The target is a bacterial ribbon-helix-helix protein, CopG domain-containing.

Target sequence: MTLTIDIAPELESQIRDRAAQQGLDLPEYVVRALREHLSQTESRGPPHLAKAEARLLQEINVGPPEEVWHRYRALIQKRQAEMLAEAEQAELIAISDLLEELNARRLERLAELARMRNTSLTAVMEQLGIKAPPHA

Starting nanobody, numbered sequentially along the chain: EVQLVESGGGVVQPGRSLRLSCAASGFLLSDYMTHWVRQAPGKGLEWIGNINRKGTTHYNPSLKSLVTISRDDSTNTLYLQMNSLRAEDTAIYYCARDFDLDADDDYWGKGTLVTVSS

Backbone model:
């Protein structure tokens, strides 16, 4: 099957030069370049996406340290029982700020992952086994 | 009792701007992290961004150039400014308190519908 295309003179000159450098005639060089391009397109997607996605998943899976959650819950219980000392109130505020910042960072990464997967926050959270958000 | 009431939605032409409001009662916005989230018809939720107790904001990277979250503590009202609206911005817009990936104690409003249509 013969394919005929019109190309700019500058591109034709480049193709002829490259074919000559490799010892190929022009048709052989073009077919080889197209085959290589198609191979790159097929292989480029999975490896590059997997690496970028793995980095996002690592950042999303960084949760609050377990001891921070335990201390937070203990302080909440003391506040509910009206037994929270003034120093403990300052500590609770500081822990709350830390947890809020970590949550915001994780939401940014989840939103980026949803964009990469061309899907919603809901779908990504379900895919990762994170709690299901409320439905409207 | 904690309540969040969104308003300011409606039909708006593409390319226009719109500001949504969220009136909070039963708590002070300056004491909690609050979020804007939206849901387009037939799709899942999309997180827009949040504002913490100190007024620091974080945004969905895909929307960062198009939206601004602000808060007026004197009226206890949260705002979402949206610019250069497109048809794909048609959605129900919600404000939420304490939306957290590790906790289950969030509060949500009923939402306000924004329709971007000529």
């Amino acid at each position: 099957m013969t394919l005929t295309i019109d190309i700019a003179p500058e591109l034709e000159s480049q193709i002829r030069d490259r074919a000559a450098q490799q010892g190929l005639d022009l048709p052989e060089y073009v077919v080889r370049a197209l085959r290589e391009h198609l191979s790159q397109t097929e292989s480029r997607g999975p490896p590059h996406l997997a690496k970028a996605e793995a980095r996002l998943l690592q950042e999303i899976n960084v949760g609050p340290p377990e001891e921070v959650w335990h201390r937070y819950r203990a302080l909440i219980q003391k506040r509910q029982a009206e037994m929270l000392a003034e120093a403990e109130q300052a500590e609770l505020i500081a822990i709350s700020d830390l947890l809020e910042e970590l949550n915001a960072r994780r939401l940014e990464r989840l939103a980026e992952l949803a964009r990469m997967r061309n899907t919603s926050l809901t779908a990504v959270m379900e895919q990762l086994g994170i709690k299901a958000p409320p439905h409207a | 009792e904690v309540q969040l009431v969104e308003s300011g939605g409606g039909v708006v032409q593409p390319g226009r701007s719109l500001r949504l409001s969220c009136a909070a009662s039963g708590f002070l916005l300056s004491d909690y992290m609050t979020h804007w989230v939206r849901q387009a018809p037939g799709k899942g939720l999309e997180w827009i961004g949040n504002i913490n107790r100190k007024g620091t904001t974080h945004y969905n990277p895909s929307l960062k150039s198009l939206v601004t979250i602000s808060r007026d503590d004197s009226t206890n009202t949260l705002y979402l400014q949206m610019n250069s609206l497109r048809a794909e911005d048609t959605a129900i817009y919600y404000c939420a308190r304490d939306f957290d990936l590790d906790a289950d104690d969030d509060y949500w409003g009923k939402g306000t519908l924004v329709t971007v249509s000529s």

All structures here are computed models of target and binder together, and the outcomes drawn from them are predictions, not measurements.

## Candidate 1: positions 54, 104 and 105

The binder's Lys54 is mutated to Thr in CDR2, along with Asp104 to Leu and Asp105 to Thr in CDR3. Lys54 forms a salt bridge with target Asp97, Asp104 grazes target Lys131, and Asp105 has no stable partner. The candidate comes out behind the starting design in the prediction, so the latter remains the incumbent. Its placement on the target is uncertain, and the contacts cannot explain the decline.

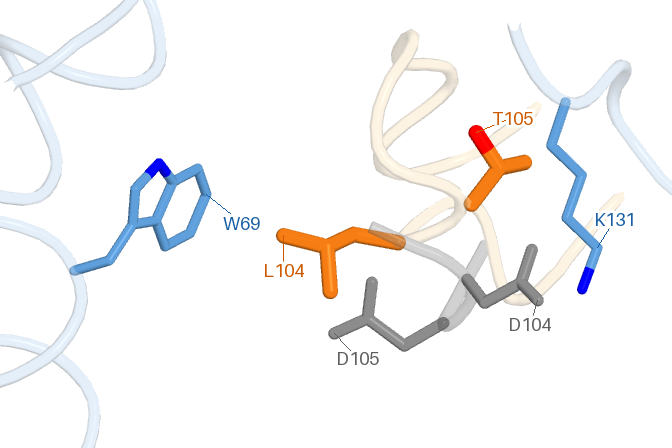
Asp104 to Leu and Asp105 to Thr near target Trp69 and Lys131, with old side chains gray, new ones orange and target residues blue. These views use one predicted model apiece and draw its polar contacts as dashes; the text goes by what most predictions agree on, which may be fewer bonds.

## Candidate 2: positions 99 and 106

Both mutations lie in CDR3: Phe99 to Met and Asp106 to Tyr. Phe99 rests against target Leu107 and Leu121 and hydrogen-bonds through its backbone to target Asn103, while Asp106 only brushes target Lys131 and Pro134. Weaker binding is predicted, and no reliable binding mode emerges. Flexible methionine may fit the two leucines less well than a rigid ring, though the tyrosine could also be responsible.

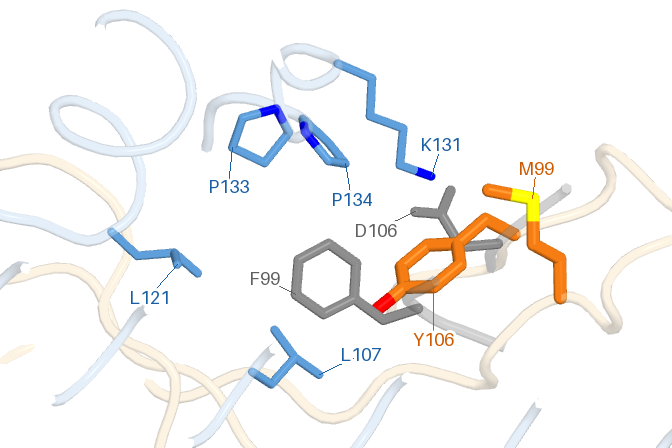
Phe99 to Met and Asp106 to Tyr, overlaid on the incumbent's pose near target Leu107, Leu121, Lys131 and Pro134.

## Candidate 3: positions 33 and 104

Met33 to Tyr replaces a CDR1 residue lying against target Glu100, and Asp104 to Glu lengthens the acid near target Lys131. The prediction puts this candidate about level with the incumbent, which is retained. Tyr33 keeps the Glu100 contact and hydrogen-bonds to the backbone of target Asp97. However, binder Arg53 loses its salt bridge to Glu100, and binder Asp98 and Asp100 now sit close to that like charge, so gains and losses may cancel.

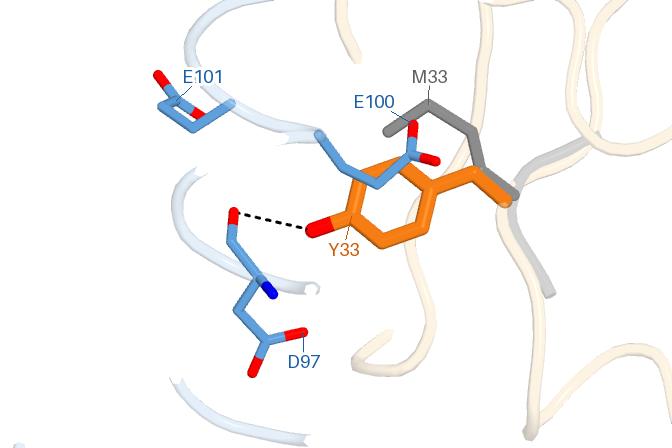
Met33 to Tyr beside target Asp97, Glu100 and Glu101.

## Candidate 4: positions 53, 54 and 59

CDR2 receives Arg53 to Pro, Lys54 to His and Tyr59 to Phe. Arg53 forms salt bridges with target Asp97 and Glu100 and a hydrogen bond to the backbone of target Ile93. Lys54 also pairs with Asp97, and Tyr59 skims target Glu108. The candidate is predicted to bind far more weakly and cannot be placed reliably. Removing positive charge opposite an acidic helix is a plausible cause, and proline may also distort the loop.

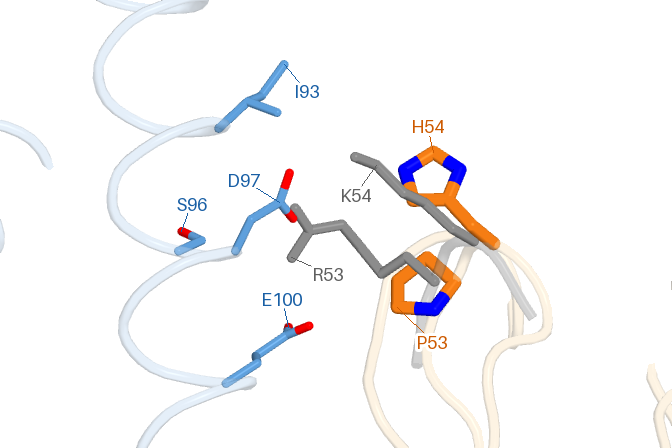
Arg53 to Pro and Lys54 to His, overlaid on the incumbent's pose near target Ile93, Asp97 and Glu100.

## Candidate 5: positions 53, 59 and 102

Arg53 to Glu reverses the charge facing target Asp97 and Glu100, and Tyr59 to Lys alters the light contact with target Glu108. Asp102 to Gln neutralizes a CDR3 residue that touches target Trp69 and pairs with target Arg106. This combination falls far behind in the prediction. The model finds no dependable arrangement, but repulsion between Glu53 and the target's acids is a reasonable suspect.

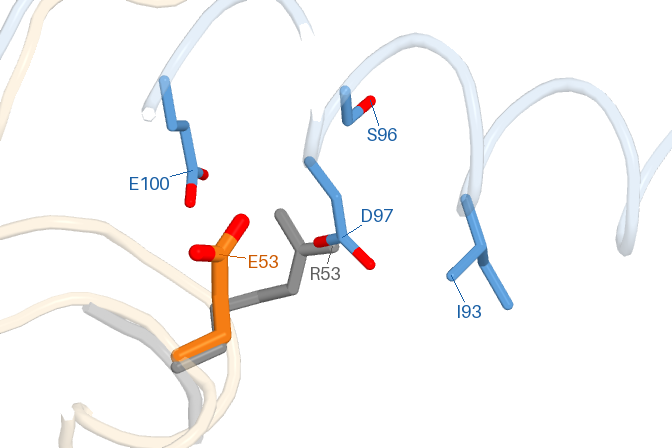
Arg53 to Glu, overlaid on the incumbent's pose near target Ile93, Asp97 and Glu100.

## Candidate 6: positions 35, 58 and 100

Each CDR takes one mutation: His35 to Asn, His58 to Tyr and Asp100 to Asn. His35 lightly touches target Asn103 and Leu107. His58 hydrogen-bonds to target Glu101 and lies against target Ala104 and Glu108. Asp100 contacts target Asn103 and makes a backbone hydrogen bond to target Lys131.

The candidate comes out ahead in the prediction and becomes the incumbent, with all three mutations. Tyr58 keeps the packing without the hydrogen bond, and both asparagines make only marginal contact. The larger ring may cover the helix better, and Asn100 removes a charge near an acidic surface, but the contacts offer no clear explanation.

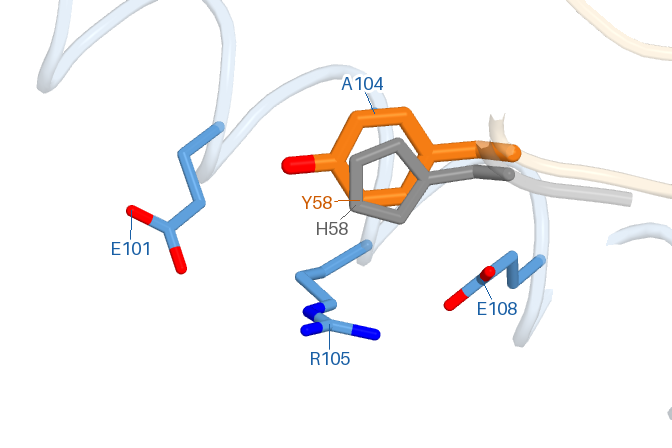
His58 to Tyr beside target Glu101, Ala104 and Glu108.

## Candidate 7: positions 33, 50 and 58

The mutations are Met33 to His, Asn50 to Ile and Tyr58 to Gln. Met33 leans on target Glu100, Asn50 in CDR2 grazes target Ala104 and Leu107, and Tyr58 covers target Ala104 and Glu108. Predicted binding is much weaker, and the complex is poorly defined. Polar replacements at 33 and 58 may give up useful packing along the helix, or branched Ile50 may crowd it.

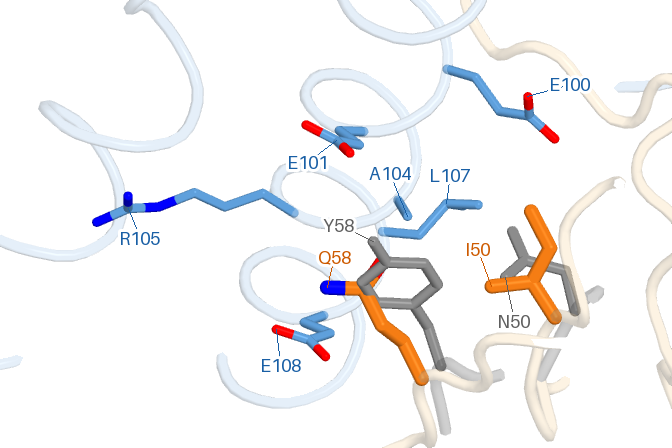
Tyr58 to Gln and Asn50 to Ile near target Glu101, Ala104, Leu107 and Glu108.

## Candidate 8: positions 52 and 102

Asn52 to Leu changes a CDR2 residue that scarcely reaches target Glu100. Asp102 to Tyr replaces the acid that touches target Trp69 and forms a salt bridge with target Arg106. The pair is predicted to bind far more tightly, and both mutations pass into the incumbent.

Tyr102 spreads across the target's Gly63, Pro64, Trp69, Leu102, Asn103 and Arg106, while Leu52 settles against Glu100. Elsewhere, binder Tyr58 gains a hydrogen bond to target Glu101, and binder Lys54 loses its salt bridge. An aromatic ring suits a site lined by proline, tryptophan and arginine, all of which offer broad faces for stacking. This probably contributes, although the two mutations are not separated here.

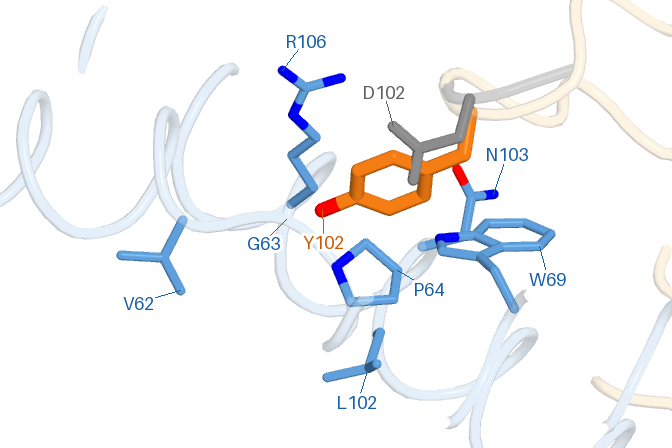
Asp102 to Tyr among target Gly63, Pro64, Trp69, Leu102, Asn103 and Arg106.

## Candidate 9: positions 50, 100 and 102

Asn50 to His and Asn100 to Arg enlarge residues with faint contacts, the first to target Ala104 and Leu107, the second to target Asn103. Tyr102 to Gln removes the ring beside target Pro64 and Trp69. In the prediction the candidate trails by a wide margin, with no trustworthy placement. Lost aromatic packing may be compounded by bringing an arginine near target Arg106.

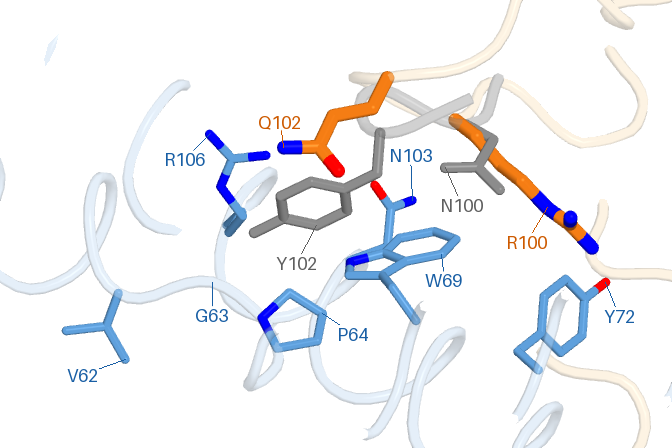
Tyr102 to Gln and Asn100 to Arg near target Pro64, Trp69, Asn103 and Arg106.

## Candidate 10: positions 52, 59, 98 and 102

This candidate combines Leu52 to Phe, Tyr59 to Glu, Asp98 to Glu and Tyr102 to Arg. Leu52 rests on target Glu100, Tyr59 and Asp98 brush target Glu108 and Asn103 respectively, and Tyr102 fills the site around target Trp69. It is predicted to bind much more weakly. The geometry is unresolved, but repulsion may contribute, since Arg102 would face target Arg106 and Glu59 would approach target Glu108.

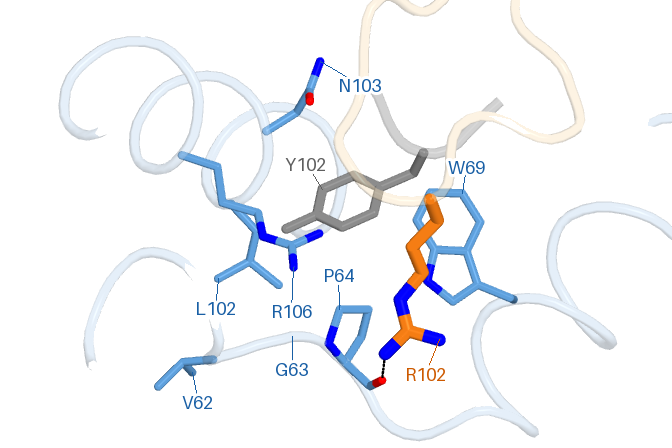
Tyr102 to Arg near target Pro64, Trp69 and Arg106.

## Candidate 11: positions 54, 103, 104 and 106

Lys54 to Thr accompanies three CDR3 mutations: Ala103 to Leu, Asp104 to Leu and Asp106 to Ala. Lys54 by now only grazes target Asp97, and Ala103 has no steady partner. Asp104 forms a salt bridge with target Lys131, and Asp106 skims target Pro133 and Pro134.

Tighter binding is predicted, and all four mutations are carried forward. Leu103 reaches target Trp69 and Tyr72, Leu104 lies along Lys131, and Thr54 and Ala106 stay peripheral. The added nonpolar contact plausibly outweighs the salt bridges lost at Lys131 and between binder Arg53 and target Glu100. Thr54 and Leu104 also appear in candidate 1, so their value may depend on the surrounding sequence.

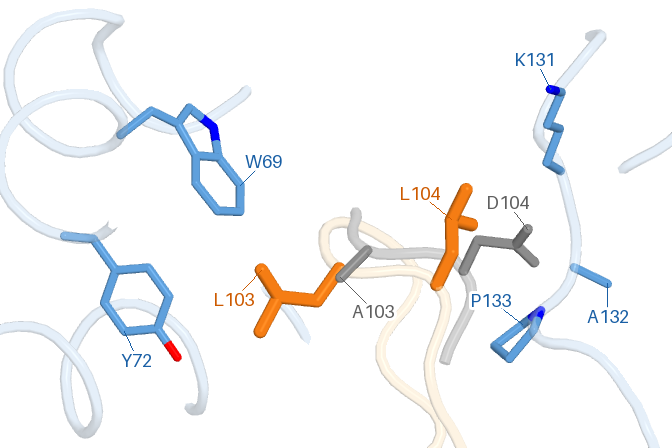
Asp104 to Leu and Ala103 to Leu near target Trp69, Tyr72 and Lys131.

## Candidate 12: positions 59, 101, 102 and 103

Tyr59 to Asn, near target Glu108, joins Leu101 to Val, Tyr102 to Arg and Leu103 to Phe. Leu101 contacts target Leu107, Met125 and Pro133, with a backbone hydrogen bond to target Asn103. Tyr102 and Leu103 both meet target Trp69, and the tyrosine now also hydrogen-bonds to the backbone of target Val62.

The candidate lands far behind in the prediction. Asn59 remains marginal, Val101 and Arg102 hardly reach the target, and Phe103 holds no stable contact. This stretch of CDR3 seems to disengage as a unit, suggesting that shape matters as well as hydrophobicity.

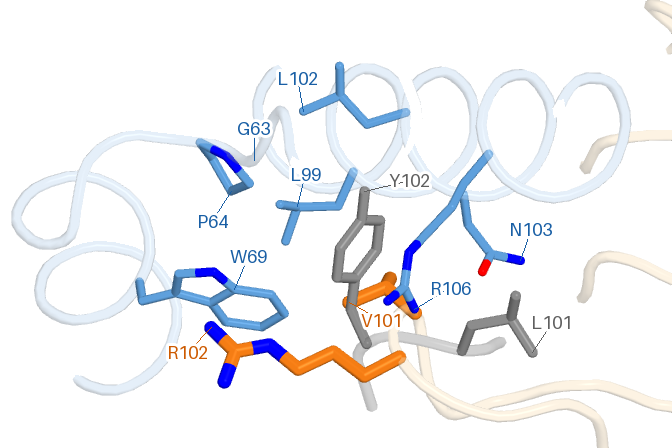
Leu101 to Val and Tyr102 to Arg near target Pro64, Trp69, Asn103 and Arg106.

## Candidate 13: positions 35, 103 and 104

Asn35 to His restores the original residue near target Leu107. Leu103 to Gly removes the side chain on target Trp69 and Tyr72, and Leu104 to Gly the one on target Lys131. Binding is predicted to be far weaker. His35 touches only lightly, and neither glycine keeps a steady contact. Lost packing and a more flexible loop are the likely costs.

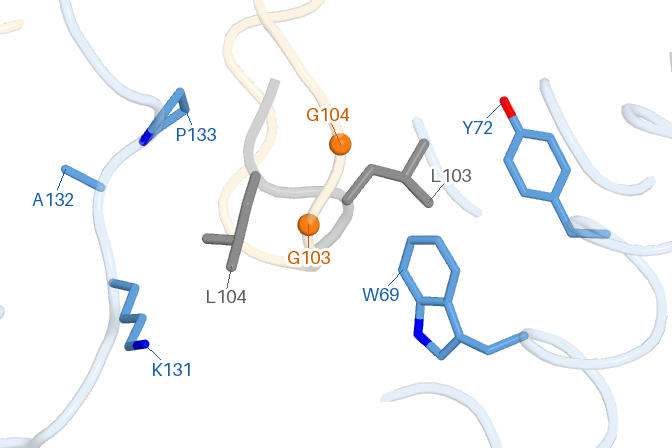
Leu104 to Gly and Leu103 to Gly near target Trp69, Tyr72 and Lys131.

## Candidate 14: positions 102 and 104

Tyr102 to Asp and Leu104 to Asp restore the starting acids at the target's Trp69 site and beside its Lys131. The reversion comes out behind in the prediction. Asp102 touches Trp69 and recovers the salt bridge to target Arg106 but lacks the ring's wider contacts, while Asp104 merely brushes the target. Charge pairing appears to be a poor substitute for packing here.

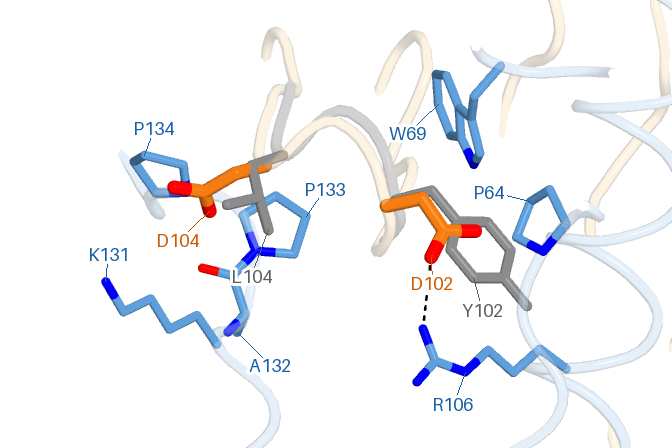
Tyr102 to Asp and Leu104 to Asp near target Pro64, Trp69, Arg106 and Lys131.

## Candidate 15: positions 102 and 103

Tyr102 to Glu puts a longer acid where the ring meets target Pro64, Trp69 and Arg106, and Leu103 to Val shortens the residue spanning target Trp69 and Tyr72. The candidate is predicted to bind more weakly. Glu102 pairs with Arg106 and both new residues touch Trp69, but their contacts with Pro64 and Tyr72 are gone. Reduced coverage of this patch probably explains the decline.

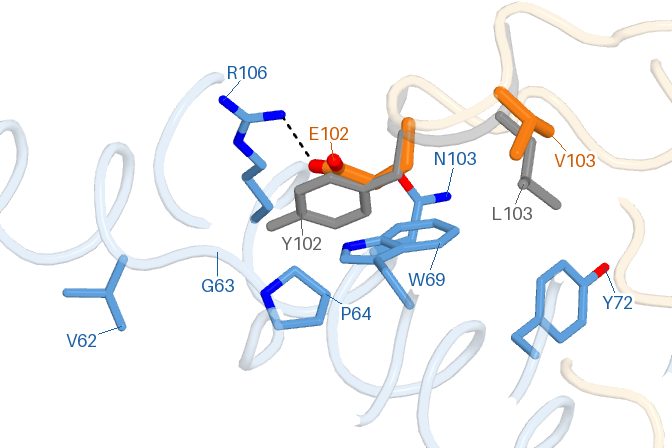
Tyr102 to Glu and Leu103 to Val near target Pro64, Trp69, Tyr72 and Arg106.

## Candidate 16: positions 33, 102 and 104

Met33 to Glu is combined with Tyr102 to Asp and Leu104 to Asp. Met33 contacts target Glu100 and Asn103, with a backbone hydrogen bond to the former, while the other two cover the target's Trp69 site and Lys131. The prediction places the candidate behind the incumbent. Glu33 retains only packing against Glu100, Asp102 pairs with target Arg106, and Asp104 grazes target Pro134. The outcome resembles candidate 14, so the aspartates may suffice to explain it.

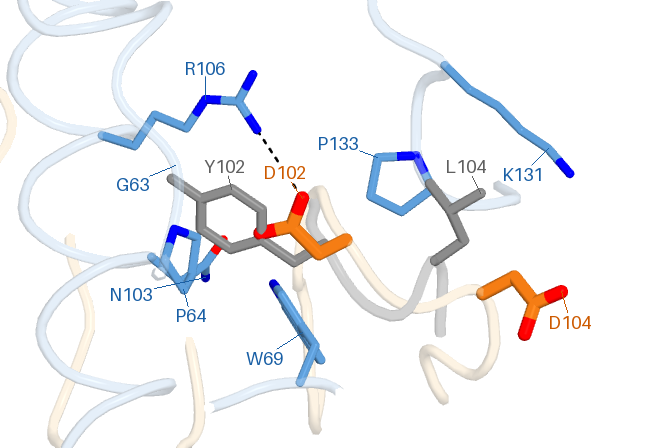
Tyr102 to Asp and Leu104 to Asp near target Trp69, Asn103, Arg106 and Lys131.

## Candidate 17: positions 50, 53, 99 and 102

The mutations are Asn50 to Asp, Arg53 to Tyr, Phe99 to Leu and Tyr102 to Asn. Asn50 skims target Ala104 and Leu107, and Arg53 pairs with target Asp97. Phe99 lies against target Leu107, Leu121 and Pro133, and Tyr102 occupies the target's Trp69 site. Far weaker binding is predicted, without a credible docked arrangement. Losing a salt bridge and two well-packed rings together is a likely cause, but their shares cannot be separated.

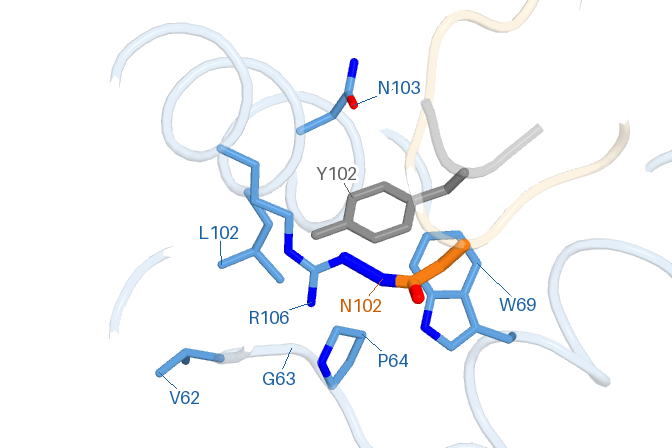
Tyr102 to Asn near target Val62, Pro64, Trp69 and Arg106.

## The resulting design and the target's preferences

Candidate 11 is the best design overall and is predicted to bind far more tightly than the starting nanobody. It carries His35 to Asn, Asn52 to Leu, Lys54 to Thr, His58 to Tyr, Asp100 to Asn, Asp102 to Tyr, Ala103 to Leu, Asp104 to Leu and Asp106 to Ala.

Final sequence: EVQLVESGGGVVQPGRSLRLSCAASGFLLSDYMTNWVRQAPGKGLEWIGNILRTGTTYYNPSLKSLVTISRDDSTNTLYLQMNSLRAEDTAIYYCARDFNLYLLDAYWGKGTLVTVSS

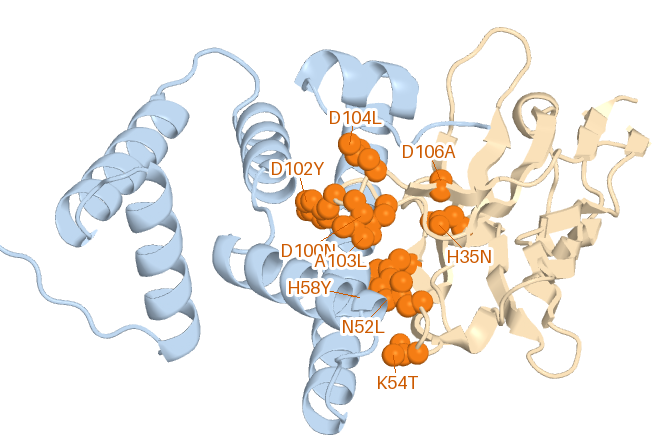
The whole final complex, with the target pale blue, the binder pale orange and side chains that differ from the start as orange spheres.

The predictions favor a largely hydrophobic CDR3 with fewer acids. Binder Phe99 and Leu101 cover target Leu107, Leu121, Met125 and Pro133 while their backbones hydrogen-bond to target Asn103. Tyrosine at 102 fills the site around target Pro64, Trp69 and Arg106, and leucines at 103 and 104 extend the packing to target Tyr72 and Lys131. Every candidate that replaces Tyr102 falls behind in the prediction, although each also carries other mutations.

Along the target's acidic helix, the favored binder keeps a positive Arg53 opposite target Asp97, nonpolar Met33 and Leu52 against target Glu100, and aromatic Tyr58 by target Glu101 and Ala104. Framework residues Leu45, Trp47 and Trp108 also support the modeled interface, though no alternatives are tested.

With the caution that no mutation is tested alone, the predictions argue against removing the charge at binder position 53, giving up the rings at 58, 99 or 102, and shortening the CDR3 leucines. They particularly disfavor trading the broad packing of Tyr102 for a salt bridge to target Arg106.